The target is a winged helix DNA-binding domain-containing protein from Bacillales.

Target sequence: MSDNLLDAIDDTIHAKARLGIMSLLMVHGECDFSFLRGELGLTEGNLGNHIRVLEEAAYIQVNKTFAGRRPKTICSPTQLGLDMFHQYIEGLEKIIQMARSMKKETE

Starting nanobody, numbered sequentially along the chain: EVQLVESGGGLVQPGGSLRLSCTASGMSDNWINMGWYRQAPGNQRELAATIFKNGVTDYADSVKGRFTISRDKNTVYLQMNSLKPEDTAVYYCHLKERVDEWDSVDYWGQGTQVTVSS

The predicted pose of the binder on its target:
């Protein structure tokens, strides 16, 4: 059976910004918009677009609340998001192992 | 105008079951997810279960395996089995709809009381 390297790569997560968002959510459980923007160095519009992609894929929940009079957007991963992130990481590990196996054969 | 009409709450003994329903009128094609949040006295409102437009479901850890959310058109149901006293709360129907590229609006029902007590 051929091993298609791209089969392990979840396009929803593989974008640089979305990988960053999902990674931060895995570490912190939930993150507000300002925290994500600051940590990832993204513009407000760019971050907003990536959050929308994750939300519509059902990888995250987005809850609007208030801190005093200011609206606050809080993101958290869904169970699907957690599962798909884990599978993404497992796929990367397989790619790394394949590369290391080829190097061992050459030595 | 979006309106959410809930039913199915009540008083039940531990280990019992209830089924909540919520029908959305005025719902647009741009909805994102629909489900149930709950609020016990003295606590913040928290997610219990939600279903996304693509059929994916998500649950709070405290209800996994006991609650099942499902949808038929503009109506969502929450089957609550093996109920525990800690499930006692007001359950609010929730609908999220997209209003533009990245903004959304949340609609809430009036809430239905679920009380689990011997």

All structures and binding effects here are computed predictions, not experimental results.

The first mutant has glutamate in place of Asp58 in CDR2, which is expected to hurt badly. The aspartate rests against target Thr78 and hydrogen-bonds to the backbone of Gln79, whereas the mutant has no reliable pose. The charge is the same, so the extra length probably fits poorly here.

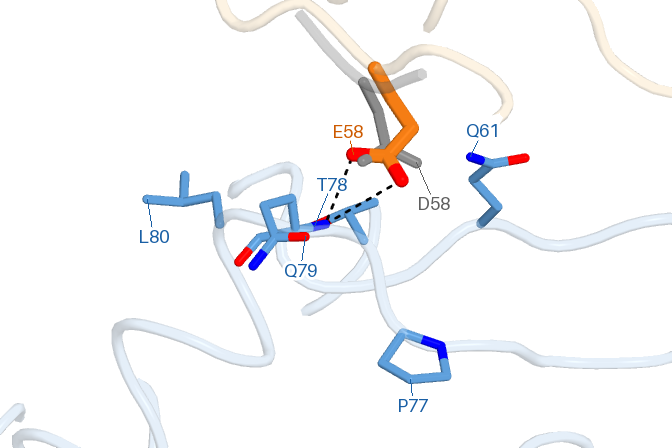
Glutamate in place of Asp58 near target Thr78 and Gln79, with the old side chain gray, the new one orange and target residues blue. Dashes in these pictures mark polar contacts in a single prediction; the text follows the consensus of the predictions, so the two can differ.

Tyrosine in place of Trp102 in CDR3 is expected to make little difference. The tryptophan only grazes target Asn49 and Arg52, and the tyrosine settles against Asn49. This peripheral position seems to accept either ring. The starting design remains the parent.

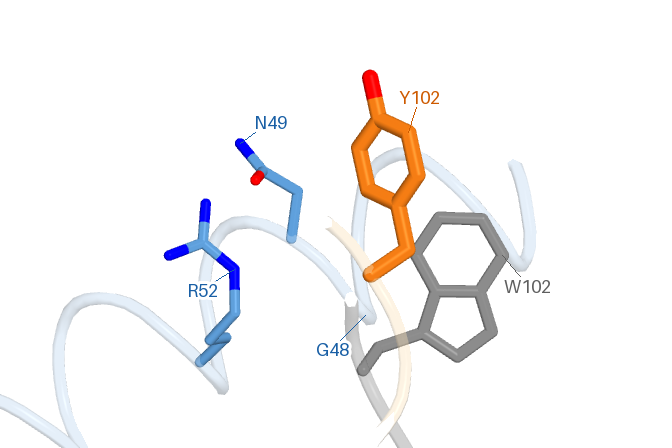
Tyrosine in place of Trp102, with target Gly48, Asn49 and Arg52.

With histidine in place of Lys96 in CDR3, the mutant is expected to gain a great deal, and it becomes the parent. The lysine forms a salt bridge with target Glu55 and a hydrogen bond to the Val62 backbone. Histidine hydrogen-bonds to Glu55 and lies against Val62, so a compact polar ring may suit this spot better than a flexible charged chain. Binder Asp106 also gains a bond to the backbone of target Lys64, while binder Asn33 loses its bond to target Gln61.

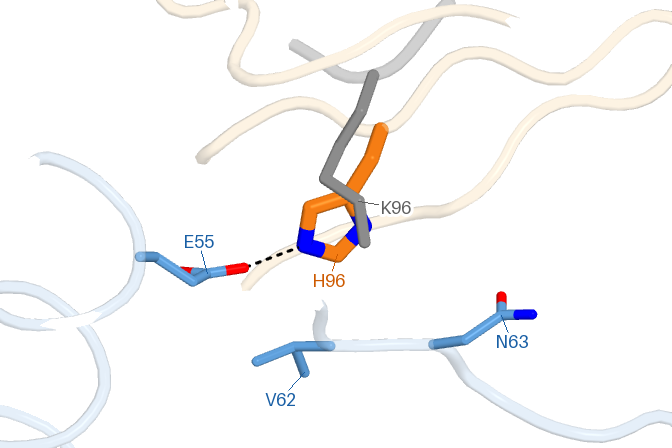
Histidine in place of Lys96, with target Glu55, Val62 and Asn63.

Histidine in place of Asn33 in CDR1 is expected to hurt. In the parent, the asparagine hardly reaches target Gln61. Histidine presses against it and bonds to the Val62 backbone, and binder Phe52 picks up target Ile60 and Gln61. Binder Tyr37 loses its bond to Gln61, but the contacts do not clearly explain the setback.

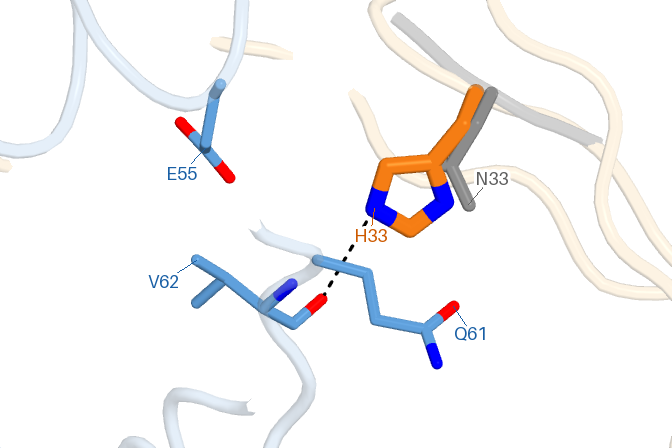
Histidine in place of Asn33, with target Glu55, Gln61 and Val62.

Methionine in place of Ile32, proline in place of Phe52 and threonine in place of Asp58 are together expected to hurt severely. In the parent, these positions touch target Glu55, Ala58, Thr78 and Gln79; the mutant cannot be placed with confidence. Proline removes an aromatic surface and may distort CDR2, though any of the mutations could be responsible.

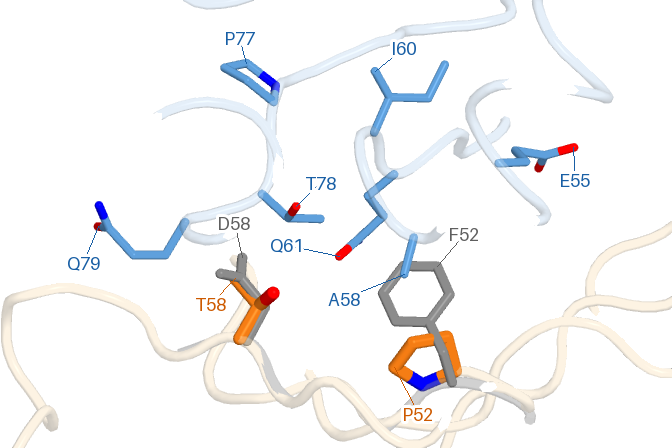
Threonine in place of Asp58 and proline in place of Phe52, overlaid on the parent's pose near target Ala58, Thr78 and Gln79.

Asparagine in place of Asp58, paired with aspartate in place of Trp102, is expected to help, and both are carried forward. The pose shifts. Residue 58 leaves target Thr78 and Gln79 to hydrogen-bond with Gln61, and residue 102 gives up its packing against target Gly45 and Asn49. In CDR1, Ile32 now also reaches target Arg52 and Glu56, and Asn33 bonds to Glu55. The framework loses bonds to target Gln61, Asn63 and Gln79. The new seating may account for the gain, which neither mutation can claim alone.

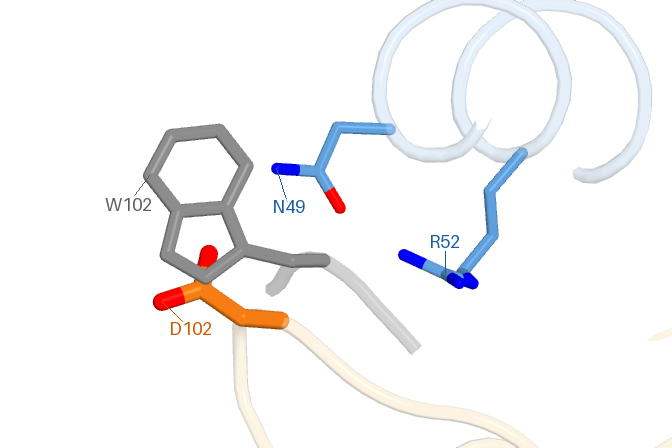
Aspartate in place of Trp102 near target Asn49 and Arg52, with the old binder overlaid on the new pose.

The next mutant carries phenylalanine in place of Ile32, tyrosine in place of Phe52 and leucine in place of Arg98, and is expected to hurt greatly. No dependable pose emerges. Leucine cannot keep the arginine's salt bridge to target Glu56, and the larger side chains at 32 and 52 may crowd the helix around target Glu55.

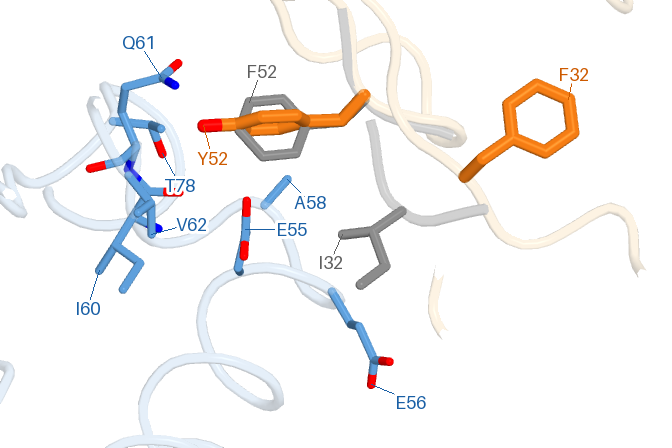
Tyrosine in place of Phe52 and phenylalanine in place of Ile32, overlaid on the parent's pose near target Glu55, Glu56 and Ala58.

A large loss is also expected from tyrosine in place of Phe52 with asparagine in place of Ser104. The parent's phenylalanine sits against target Glu55, Ala58 and Thr78, and its serine hydrogen-bonds to Arg52. The mutant's placement is uncertain. The added hydroxyl may lack room, but the change at 104 could matter too.

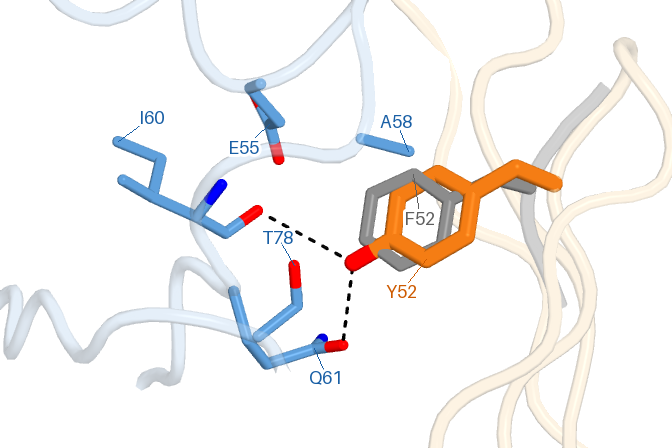
Tyrosine in place of Phe52, with target Glu55, Ala58 and Thr78.

Valine in place of Phe52, threonine in place of Asp102 and methionine in place of Asp106 are expected to hurt considerably, again without a credible pose. Asp102 has little contact to lose. Valine, however, offers less packing surface than the ring, and methionine cannot reproduce Asp106's salt bridge to target Lys64.

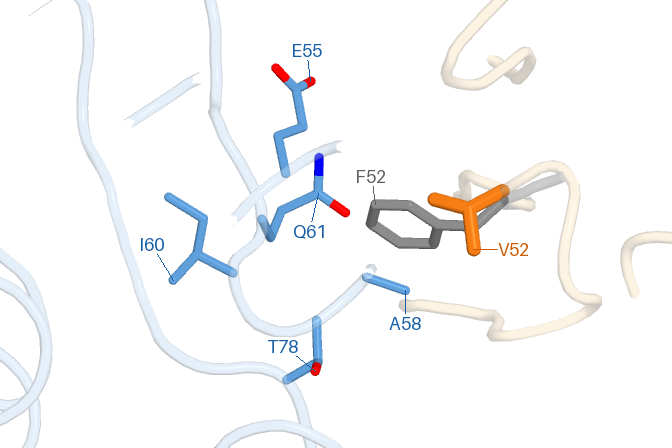
Valine in place of Phe52, overlaid on the parent's pose near target Glu55, Ala58 and Thr78.

Combining aspartate in place of Asn58, tyrosine in place of Asp102 and glutamate in place of Asp106 is expected to hurt markedly. The pose shifts, and older contacts return: residue 58 trades target Gln61 for Thr78 and Gln79, and the tyrosine covers target Gly45, Gly48 and Asn49. Residue 106 exchanges its salt bridge for hydrogen bonds to target Asn63 and the Lys64 backbone. CDR1 loses its added hold on the helix, which may outweigh the new contacts.

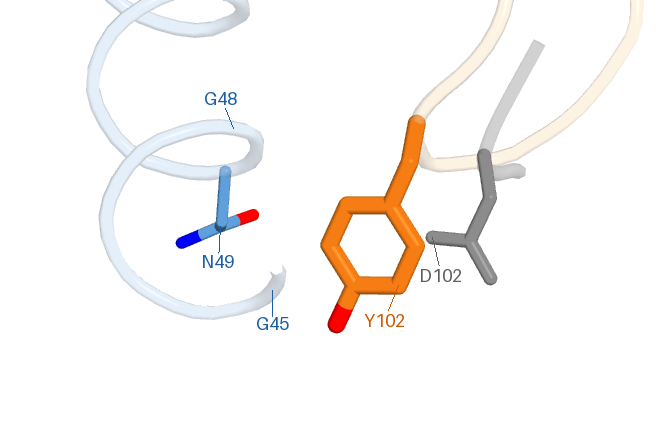
Tyrosine in place of Asp102 near target Gly45, Gly48 and Asn49, with the old binder overlaid on the new pose.

With glutamate in place of Asn33 and aspartate in place of Asn58, predicted binding suffers badly. The parent's asparagines bond to target Glu55 and Gln61, respectively, and the mutant finds no convincing pose. An acid at 33 would probably repel Glu55, although that mutation is not tested alone.

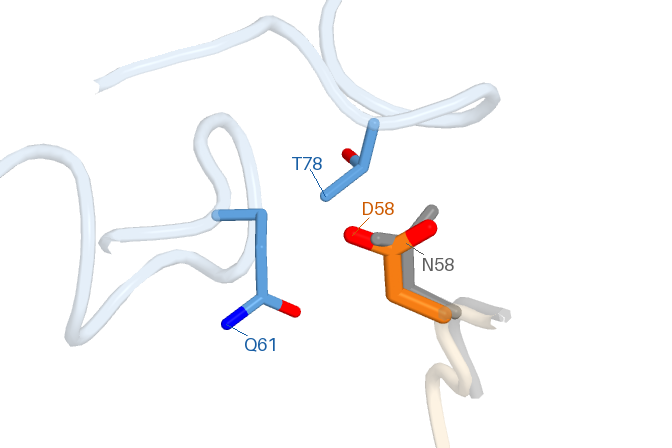
Aspartate in place of Asn58, overlaid on the parent's pose near target Gln61 and Thr78.

Threonine in place of Arg98 is expected to hurt sharply on its own. The short, neutral side chain cannot supply the salt bridge to target Glu56, and the pose becomes unreliable. This suggests that the charge pair anchors CDR3, consistent with the earlier leucine mutant.

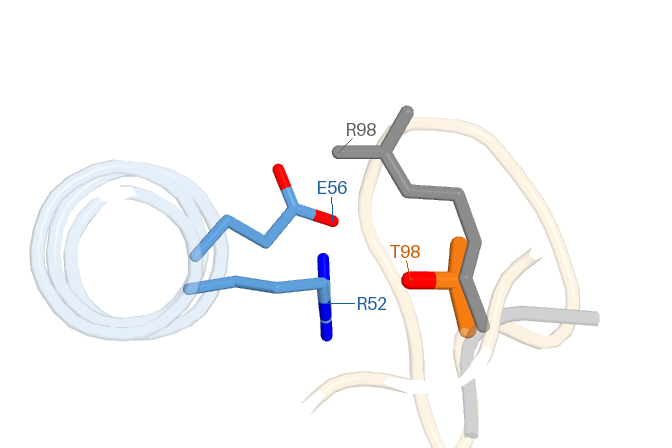
Threonine in place of Arg98, overlaid on the parent's pose near target Arg52 and Glu56.

Serine in place of Ile32, phenylalanine in place of Asp102 and serine in place of Asp103 are expected to do substantial harm. Residue 32 swaps its packing across target Arg52, Glu55 and Glu56 for a hydrogen bond to Glu55. The phenylalanine reaches target Gly45, while residue 103 loses its faint touch on Arg52. Binder Tyr37 and Gln44 release target Lys64 and Phe66, and new packing elsewhere apparently fails to compensate.

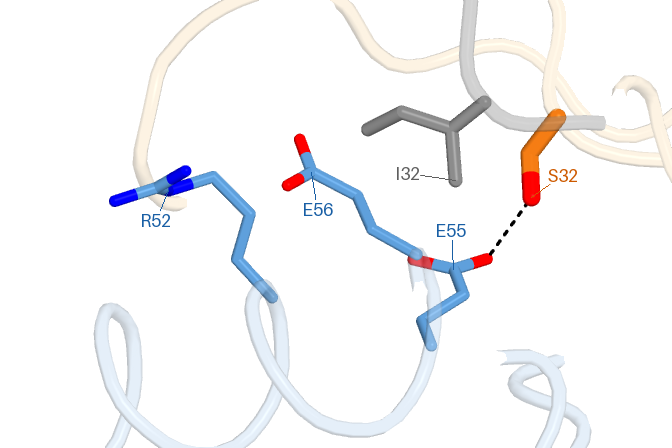
Serine in place of Ile32, with target Arg52, Glu55 and Glu56.

Another mutant has tyrosine in place of Phe52, phenylalanine in place of Val56 and aspartate in place of His96; it is expected to hurt heavily. Its pose is unresolved. Aspartate would put a negative charge where histidine bonds to target Glu55, and the bulkier CDR2 side chains may crowd target Ala58 and Leu80.

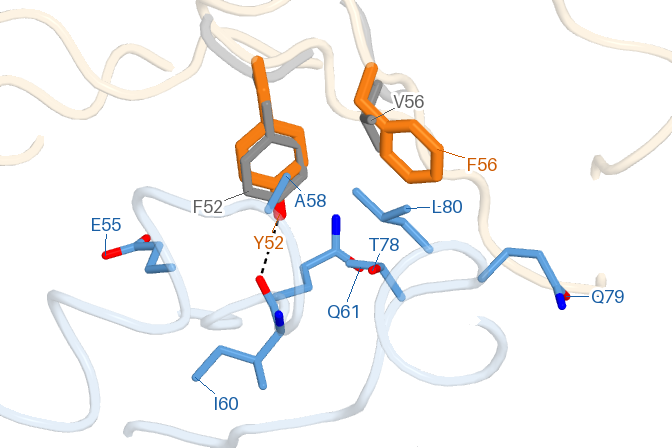
Tyrosine in place of Phe52 and phenylalanine in place of Val56, with target Ala58, Thr78 and Leu80.

Isoleucine in place of Val56 is expected to hurt. Both side chains nestle against target Ala58 and Leu80, so the extra carbon finds no new partner. Binder Ser104 loses its bond to target Arg52 and binder Gln44 gains one to the Gly68 backbone. The contacts give no clear cause, though the local fit may be tight.

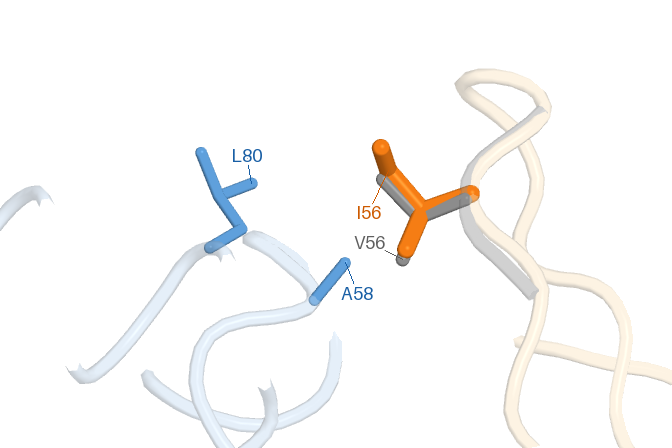
Isoleucine in place of Val56, with target Ala58 and Leu80.

Glutamine in place of Asn54, glutamine in place of Glu97 and aspartate in place of Glu101 are expected to help, making this mutant the parent. Asn54 only skims target Ala57, Ala58 and Leu80, whereas the longer glutamine hydrogen-bonds to the Glu56 backbone. Residue 97 still has no lasting contact, and 101 still just brushes target Arg52. Binder Asn58 adds packing against target Gln61, while Ser104 lets go of Arg52. The new bond is a plausible contributor, as is reduced negative charge, but neither is isolated.

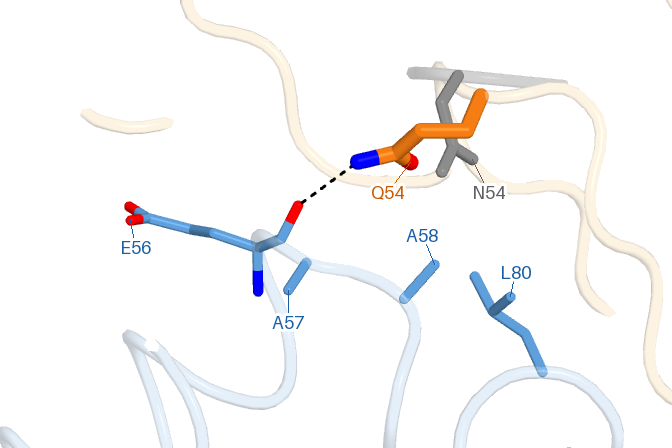
Glutamine in place of Asn54, with target Glu56, Ala57, Ala58 and Leu80.

Asparagine in place of Gln54 with lysine in place of His96 is expected to hurt a great deal. Residue 54 loses its bond to the target Glu56 backbone, while the lysine regains its salt bridge to Glu55 and its bond to the Val62 backbone. Binder Asn33 and Tyr37 lose hold of target Glu55 and Lys64. As in the earlier comparison at 96, a salt bridge does not guarantee a better prediction.

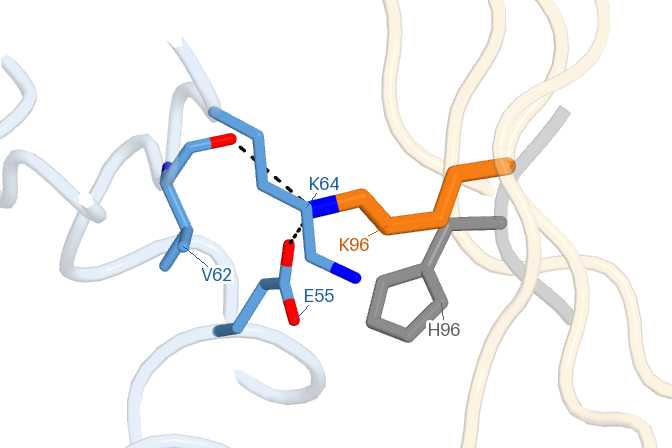
Lysine in place of His96, with target Glu55, Val62 and Lys64.

The best design keeps Gln54, Asn58, His96, Gln97, Asp101 and Asp102. It has a confidently modelled interface and is expected to bind far better than the starting nanobody.

Final sequence: EVQLVESGGGLVQPGGSLRLSCTASGMSDNWINMGWYRQAPGNQRELAATIFKQGVTNYADSVKGRFTISRDKNTVYLQMNSLKPEDTAVYYCHLHQRVDDDDSVDYWGQGTQVTVSS

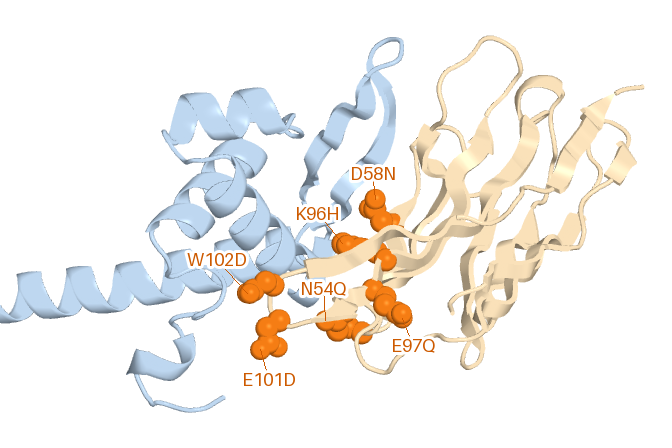
The final complex, with the target pale blue, the binder pale orange and side chains that differ from the start as orange spheres.

For this target, the predictions favor a binder that grips the acidic helix at Glu55 and Glu56. Histidine at 96 and arginine at 98 have the clearest support, joined by Asn33, Gln54 and hydrophobic Ile32. Phenylalanine at 52 and compact valine at 56 cover target Ala58, Thr78 and Leu80. Along the target's strands, neutral polar Thr50 and Asn58 meet Gln61, Asp106 pairs with Lys64, and framework Tyr37, Gln44 and Arg45 hold Lys64 through Phe66.

The predictions disfavor removing the charge at 98, glutamate at 58, histidine at 33 and extra bulk at 56. Replacing Phe52 or placing acids opposite target Glu55 also looks risky, though that evidence comes only from combined mutations. Extra contacts at peripheral position 102 bring no evident benefit.